The starting design is a 75-residue helical minibinder that lays its first helix across strands and loops of the mycobacterial lipoprotein LpqH.

Target sequence: MIVAAVAGCASGGGQKVSTSGHAKVVVDGQDQNVNGPVTCQKAGGQLQIGIGQPGSPNNVAVQATDADPPAIHQISLGKVNGVQLAYQQGSPGASASATKDGSGYKFSGTATGMNPSDPMAGMVSKPFEVDVTCP

Starting binder: SIVDHMSYAEQQRFVAFVMQMYFAVPDYKKSGRRRDRREAKRLIRAYLDDFGRSRDPYVARQAKRIARFFFRKLQ

Predicted structure:
Amino acid sequence: MIVAAVAGCASGGGQKVSTSGHAKVVVDGQDQNVNGPVTCQKAGGQLQIGIGQPGSPNNVAVQATDADPPAIHQISLGKVNGVQLAYQQGSPGASASATKDGSGYKFSGTATGMNPSDPMAGMVSKPFEVDVTCP
Amino acid sequence: SIVDHMSYAEQQRFVAFVMQMYFAVPDYKKSGRRRDRREAKRLIRAYLDDFGRSRDPYVARQAKRIARFFFRKLQ
Repeated sequence: MIVAAVAGCASGGGQKVSTSGHAKVVVDGQDQNVNGPVTCQKAGGQLQIGIGQPGSPNNVAVQATDADPPAIHQISLGKVNGVQLAYQQGSPGASASATKDGSGYKFSGTATGMNPSDPMAGMVSKPFEVDVTCP
Repeated sequence: SIVDHMSYAEQQRFVAFVMQMYFAVPDYKKSGRRRDRREAKRLIRAYLDDFGRSRDPYVARQAKRIARFFFRKLQ
């Protein structure tokens, strides 16, 4: 009588896609109601998180190190009230920070963008928060 | 507007270029270095090589107008 529970540590495959992932995206104090699948991919010391339906203009993407806390390379918030907003590491006037708690991540800071319909009107900056739980 | 003539991928590329131009021009204005002015010009020209050569004549025309706006800021 030996019950062997095979707890497989699958080597070489740390990627998970789940419709049970949880995300909340807030920009300028307003919930963006981003609904859709959460994808989290970890490879080569990098973390890539996708939130939302494929092809949606409201898709959110995070590229960061797979670390605790993550070092953020880039966040794309999509088009928010006509403005394409993003954070890029090293950009003047932009800031972002991350925390990790298990499979949960919080990203917050100030994204910058411009109204693509009025590209000569200058840049804007908006505070953002991205809360996501990887499957 | 110009983005009504673009795919989502094109809009992302367009926004990235315009944002970079908005960063590069003030960097030159702060430093005064010829190197920074050359880099801002190279960026505007790279943008024009993409969107200024669009097969959509409206996109190409508007892209050139935007480039002139940024070139003027380097004066």

Along helix 1, the binder's V15, V18 and M19 gather around target M114, while Y22 hydrogen-bonds to the backbone of the target's P119–G122 stretch and F23 meets target S91, P92 and M123. The binder's N-terminus rests against target P116 and S117, and helix 3 against P119 and M120. All structures and binding changes described here are computed predictions, not experimental observations.

## Y8V/Y22R

With Y8V/Y22R installed, the binder is predicted to be far inferior to its parent, the best design so far. Y8 had grazed target S56, P57 and Q84, and Y22 had bonded to the target backbone. The variant cannot be placed reliably; losing Y22 is a plausible cause, but the substitutions are not separated.

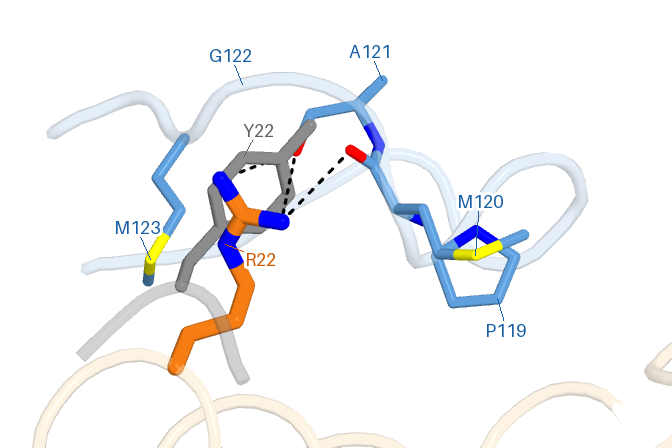
Y22R, with the old side chain gray, the new one orange, and target P119 through M123 blue. Throughout, dashed lines are the polar contacts of just the one model drawn; the description keeps to bonds found in a majority of the models.

## Y8F

Following Y8F, the binder is expected to bind about as strongly as before, and the parent stays. Phenylalanine settles against target P57, while binder Y22 loses its hydrogen bond to target M120. The hydroxyl of Y8 seems dispensable here.

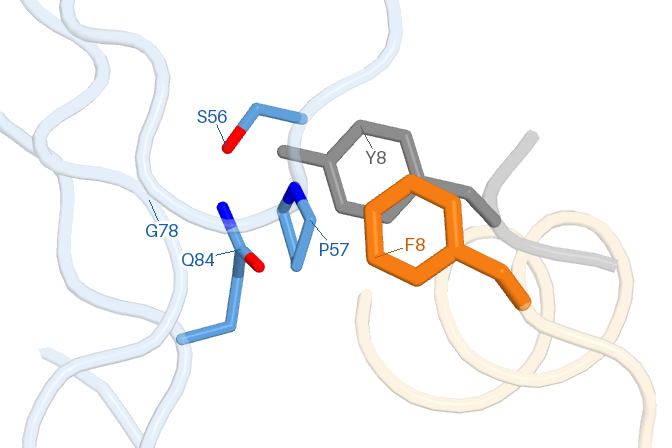
Y8F beside target S56, P57, G78 and Q84.

## V18K

In the V18K variant, predicted binding is far weaker than in the parent. Valine had rested on target M114; with lysine, no dependable binding arrangement emerges. Burying a long, charged side chain against methionine is probably too costly.

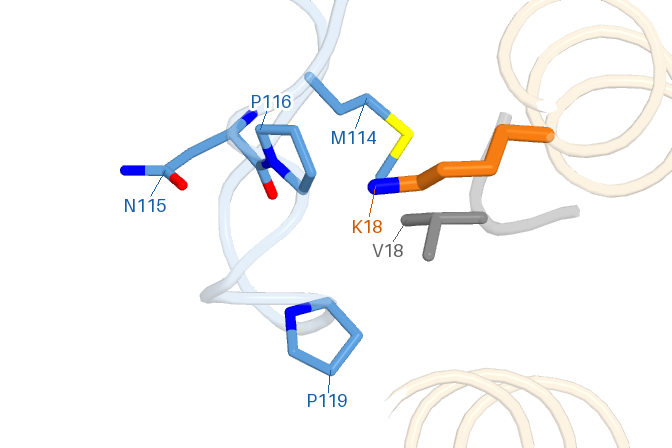
V18K near target M114, N115, P116 and P119.

## Q12A/F23D

Q12A/F23D is predicted to make an inferior binder. Position 12 has no stable contact either way. Aspartate at 23 keeps target P92 but loses S91 and M123, suggesting that a small carboxylate covers this largely nonpolar patch poorly, although Q12A may contribute.

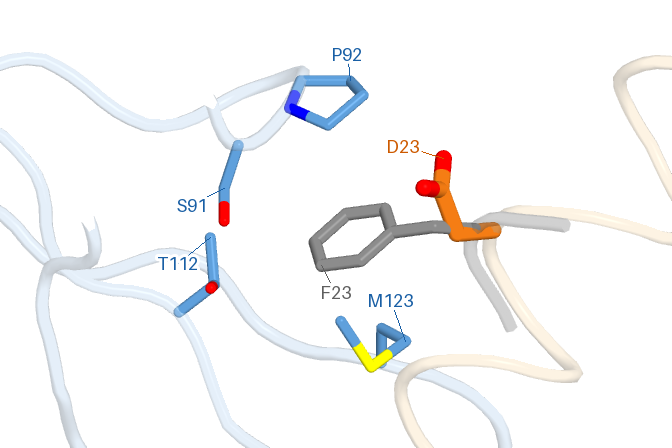
F23D with target S91, P92, T112 and M123.

## Q11E

After Q11E, the modelled binder holds the target more strongly and becomes the parent. This helix 1 glutamine had only brushed target K79. Glutamate forms a salt bridge with it and packs against target P116, so charge complementarity probably explains the gain.

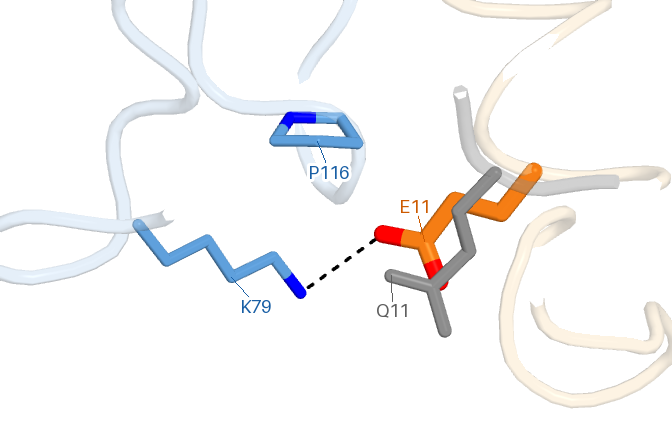
Q11E beside target K79 and P116.

## S7T/I66V

In S7T/I66V, computed binding is stronger, and both substitutions carry forward. Loop position 7 makes no lasting contact, and the smaller valine in helix 3 keeps target P119 while releasing M120. Binder Y8 gains packing and E11 a hydrogen bond with target Q84, and binder F14 reaches target P116. Helix 1 may be seating better, though neither substitution can be credited alone.

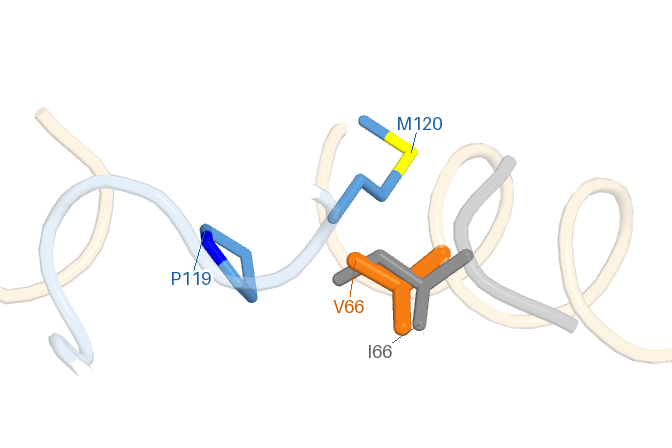
I66V with target P119 and M120.

## E11K

With E11K installed, the binder is expected to be far inferior. The salt bridge to target K79, hydrogen bond to Q84 and packing against P116 all vanish, and binder Y8 and F14 also lose contacts. Repulsion between the lysines is likely, consistent with the benefit of glutamate here.

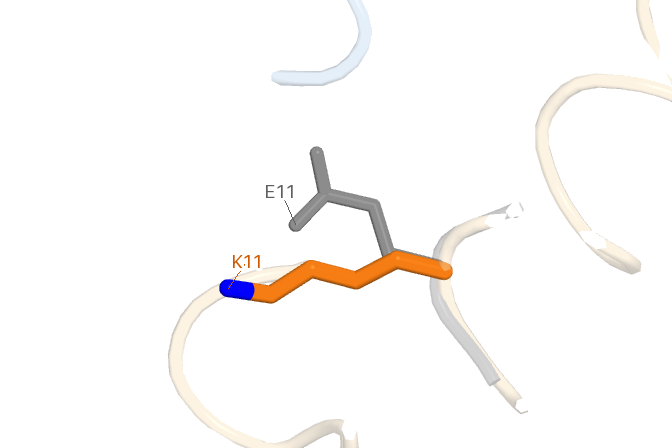
E11K, with the old binder laid onto the new pose.

## M21R

Following M21R, the binder is predicted to bind far more weakly. Neither side chain at this helix 1 position steadily touches the target. Binder V18 gains target P119 and binder V3 loses target S117, which hardly explains so large a drop. Arginine may disturb the binder's own packing.

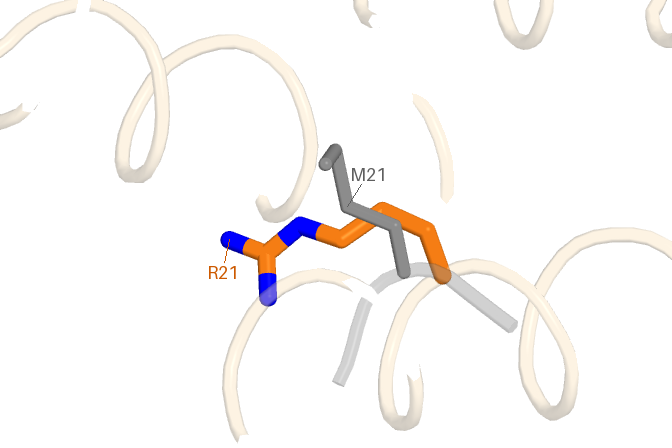
M21R, with no target residue close enough to draw.

## Y47F

In the Y47F variant, modelled binding is stronger, making it the new parent. Neither ring engages the target from helix 2, so contacts do not explain the gain. Removing the hydroxyl might favor packing within the binder.

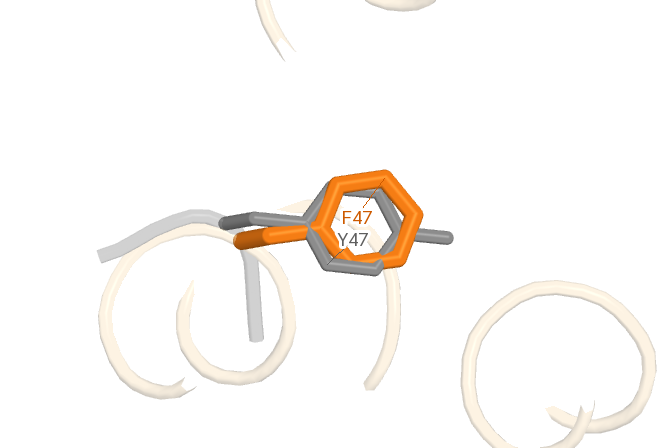
Y47F, with no target residue in drawing range.

## K30R/D50E

K30R/D50E is predicted to give a roughly equivalent binder and is not retained. Both substitutions, in a loop and helix 2 respectively, conserve charge at positions without persistent target contact.

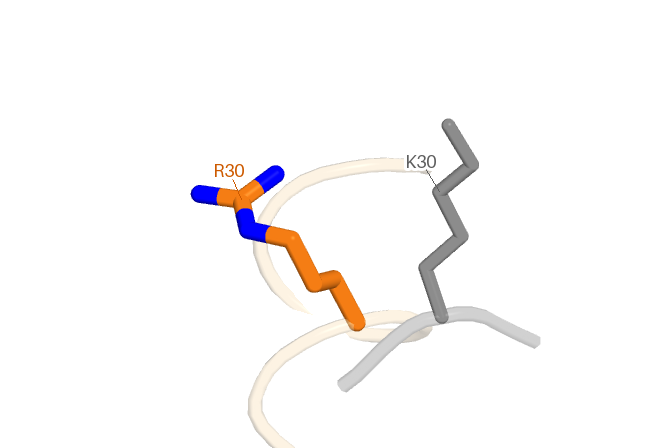
K30R, with no target residue near enough to show.

## V18F/Y22F

After V18F/Y22F, the binder is expected to bind much more weakly. F18 keeps target M114 and adds P119, but F22, lacking a hydroxyl, forfeits the backbone hydrogen bonds to target P119 and G122 and touches only M123. Binder M19 and F23 lose target T112 and S91, respectively. The missing bonds, the added bulk at 18, or both could be responsible.

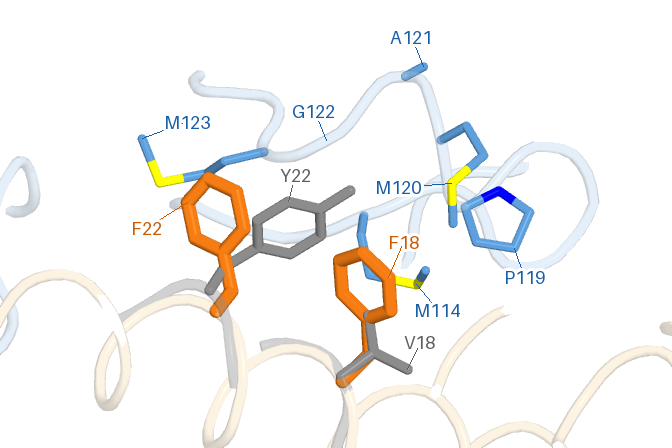
V18F/Y22F with target M114 and P119 through M123.

## V3W

In the V3W variant, predicted binding is far weaker. Valine in the N-terminal loop had touched target P116; tryptophan keeps it, bonds to its backbone and reaches M114. However, binder S1 loses its hold on target S117, and binder E11 loses target P116. The large ring apparently gains contacts at its neighbors' expense.

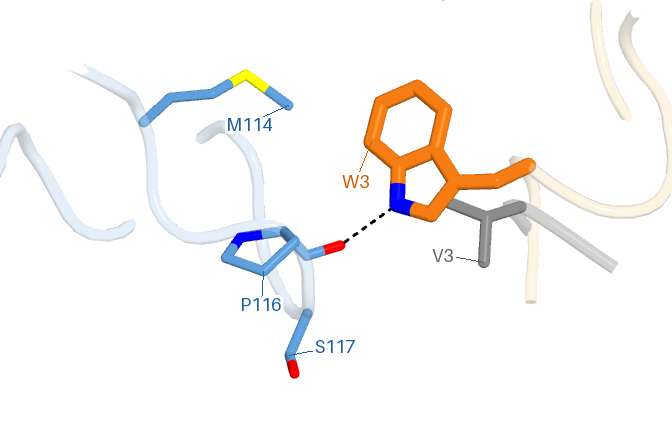
V3W beside target M114, P116 and S117.

## R55D

With R55D installed, the binder is computed to be about equivalent, and the parent stands. This loop position has no steady target contact before or after, which may be why charge reversal is tolerated.

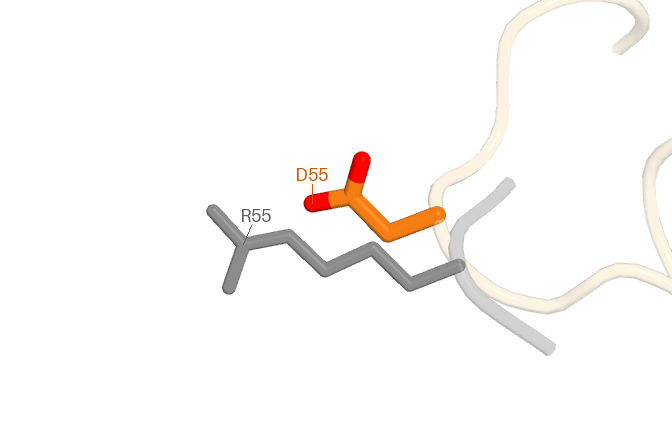
R55D, with no target residue close enough to draw.

## P26A

Following P26A, the binder is predicted to bind about as before, so proline stays. Neither residue engages the target, and this loop does not appear to need proline's rigidity.

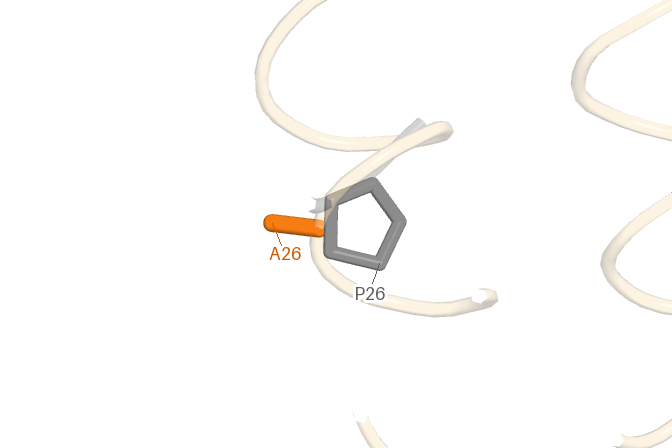
P26A, with no target residue in drawing range.

## V15I

In the V15I variant, modelled binding is far weaker. Valine fits against target Q84, M114 and P116. Isoleucine loses Q84, and binder Y8 comes away from target S56, P57 and Q84. In so snug a site, an extra carbon may be enough to shift the start of helix 1.

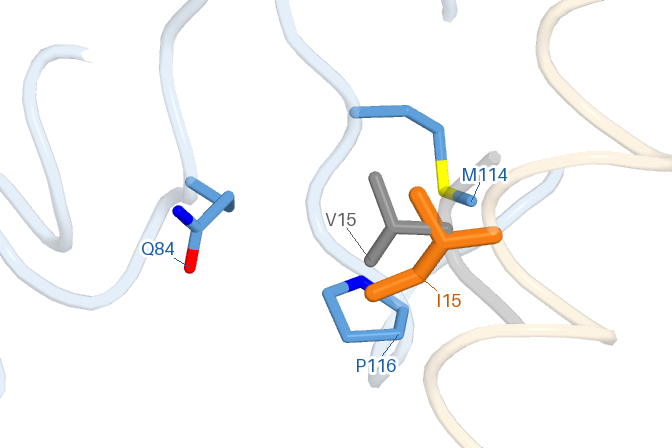
V15I among target Q84, M114 and P116.

## Q12W

Q12W is expected to yield a far inferior binder. Glutamine had only skimmed target Q84, whereas tryptophan spreads from helix 1 over target S76, G78, Q84 and A86. Binder Y8 loses its own contact with Q84, hinting at crowding, but the contacts do not fully explain the decline.

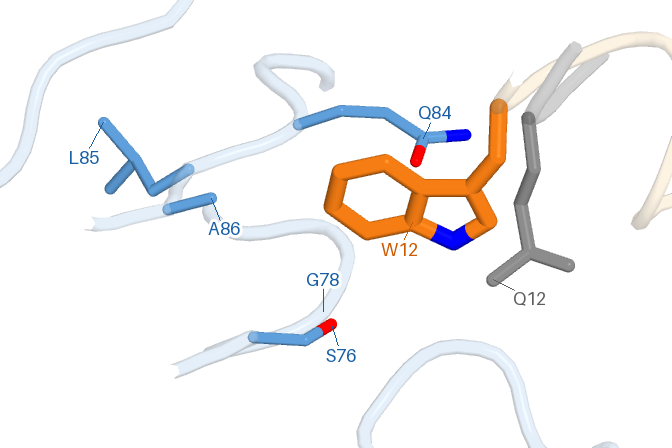
Q12W with target S76, G78, Q84, L85 and A86.

## S1Q/I2Y

After S1Q/I2Y, the binder is predicted to bind more weakly. Where isoleucine had grazed target P116, tyrosine bonds to that residue's backbone and contacts P119. Glutamine, however, loses serine's hydrogen bond and packing with target S117. That loss may outweigh the gains, though neither substitution is tested alone.

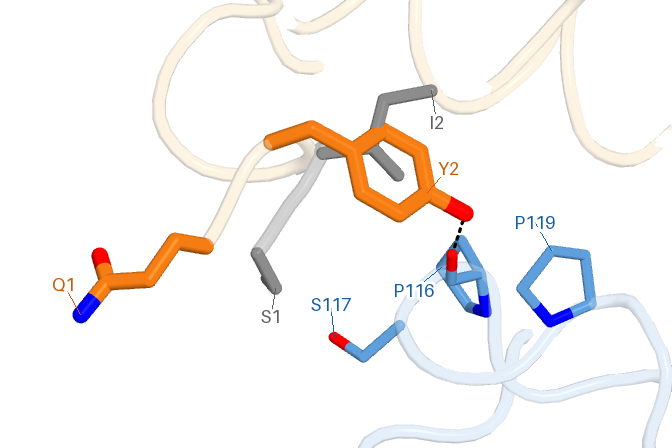
S1Q/I2Y near target P116, S117 and P119.

## D50E/R55D

In D50E/R55D, computed binding is about as strong as in the parent, which is kept. Neither the helix 2 position nor the loop position holds a target contact, consistent with their earlier tolerance.

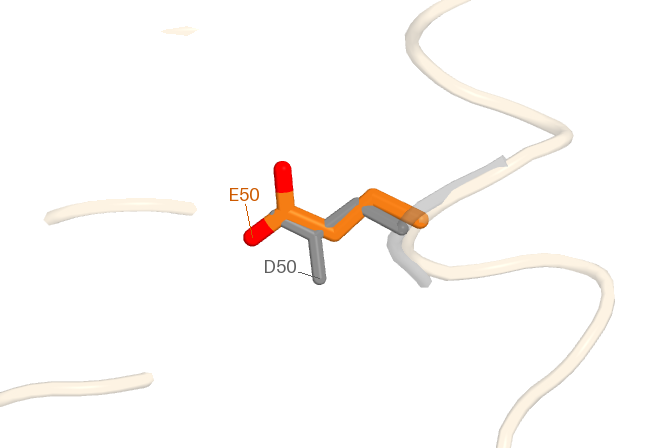
D50E, with no target residue near enough to show.

## The final design and what LpqH favors

The best design carries S7T/Q11E/Y47F/I66V and is predicted to bind far better than the start, through a confidently modelled interface.

Final binder: SIVDHMTYAEEQRFVAFVMQMYFAVPDYKKSGRRRDRREAKRLIRAFLDDFGRSRDPYVARQAKRVARFFFRKLQ

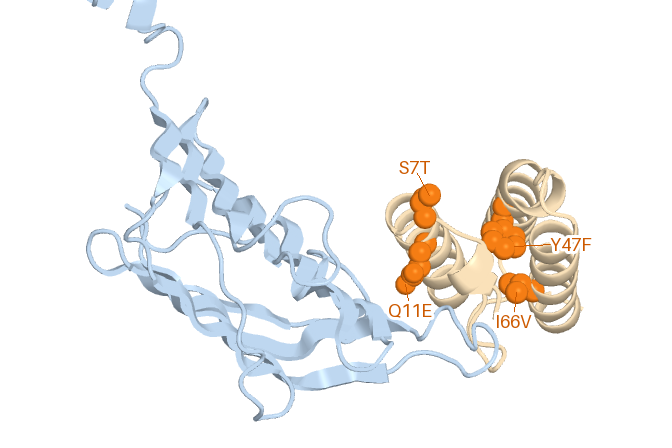
The final complex, with the target pale blue, the binder pale orange and side chains that differ from the start as orange spheres.

The predictions favor a closely fitted, mostly nonpolar helix 1 with well-placed polar groups. Binder position 11 prefers glutamate, facing target K79 and Q84. Compact valines at 15 and 18, with methionine at 19, suit the surface around target M114. Paired substitutions suggest, less directly, keeping tyrosine at 22 for the target backbone, phenylalanine at 23 for the patch around target P92, and serine at 1 for target S117. The binder also benefits from T7 and V66 together, and from F47 outside the interface.

The predictions disfavor positive charge at binder positions 11, 18 and 21, and added bulk at 3, 12 and 15. Against this target, a larger side chain that gains contacts while displacing existing ones is expected to be a poor exchange.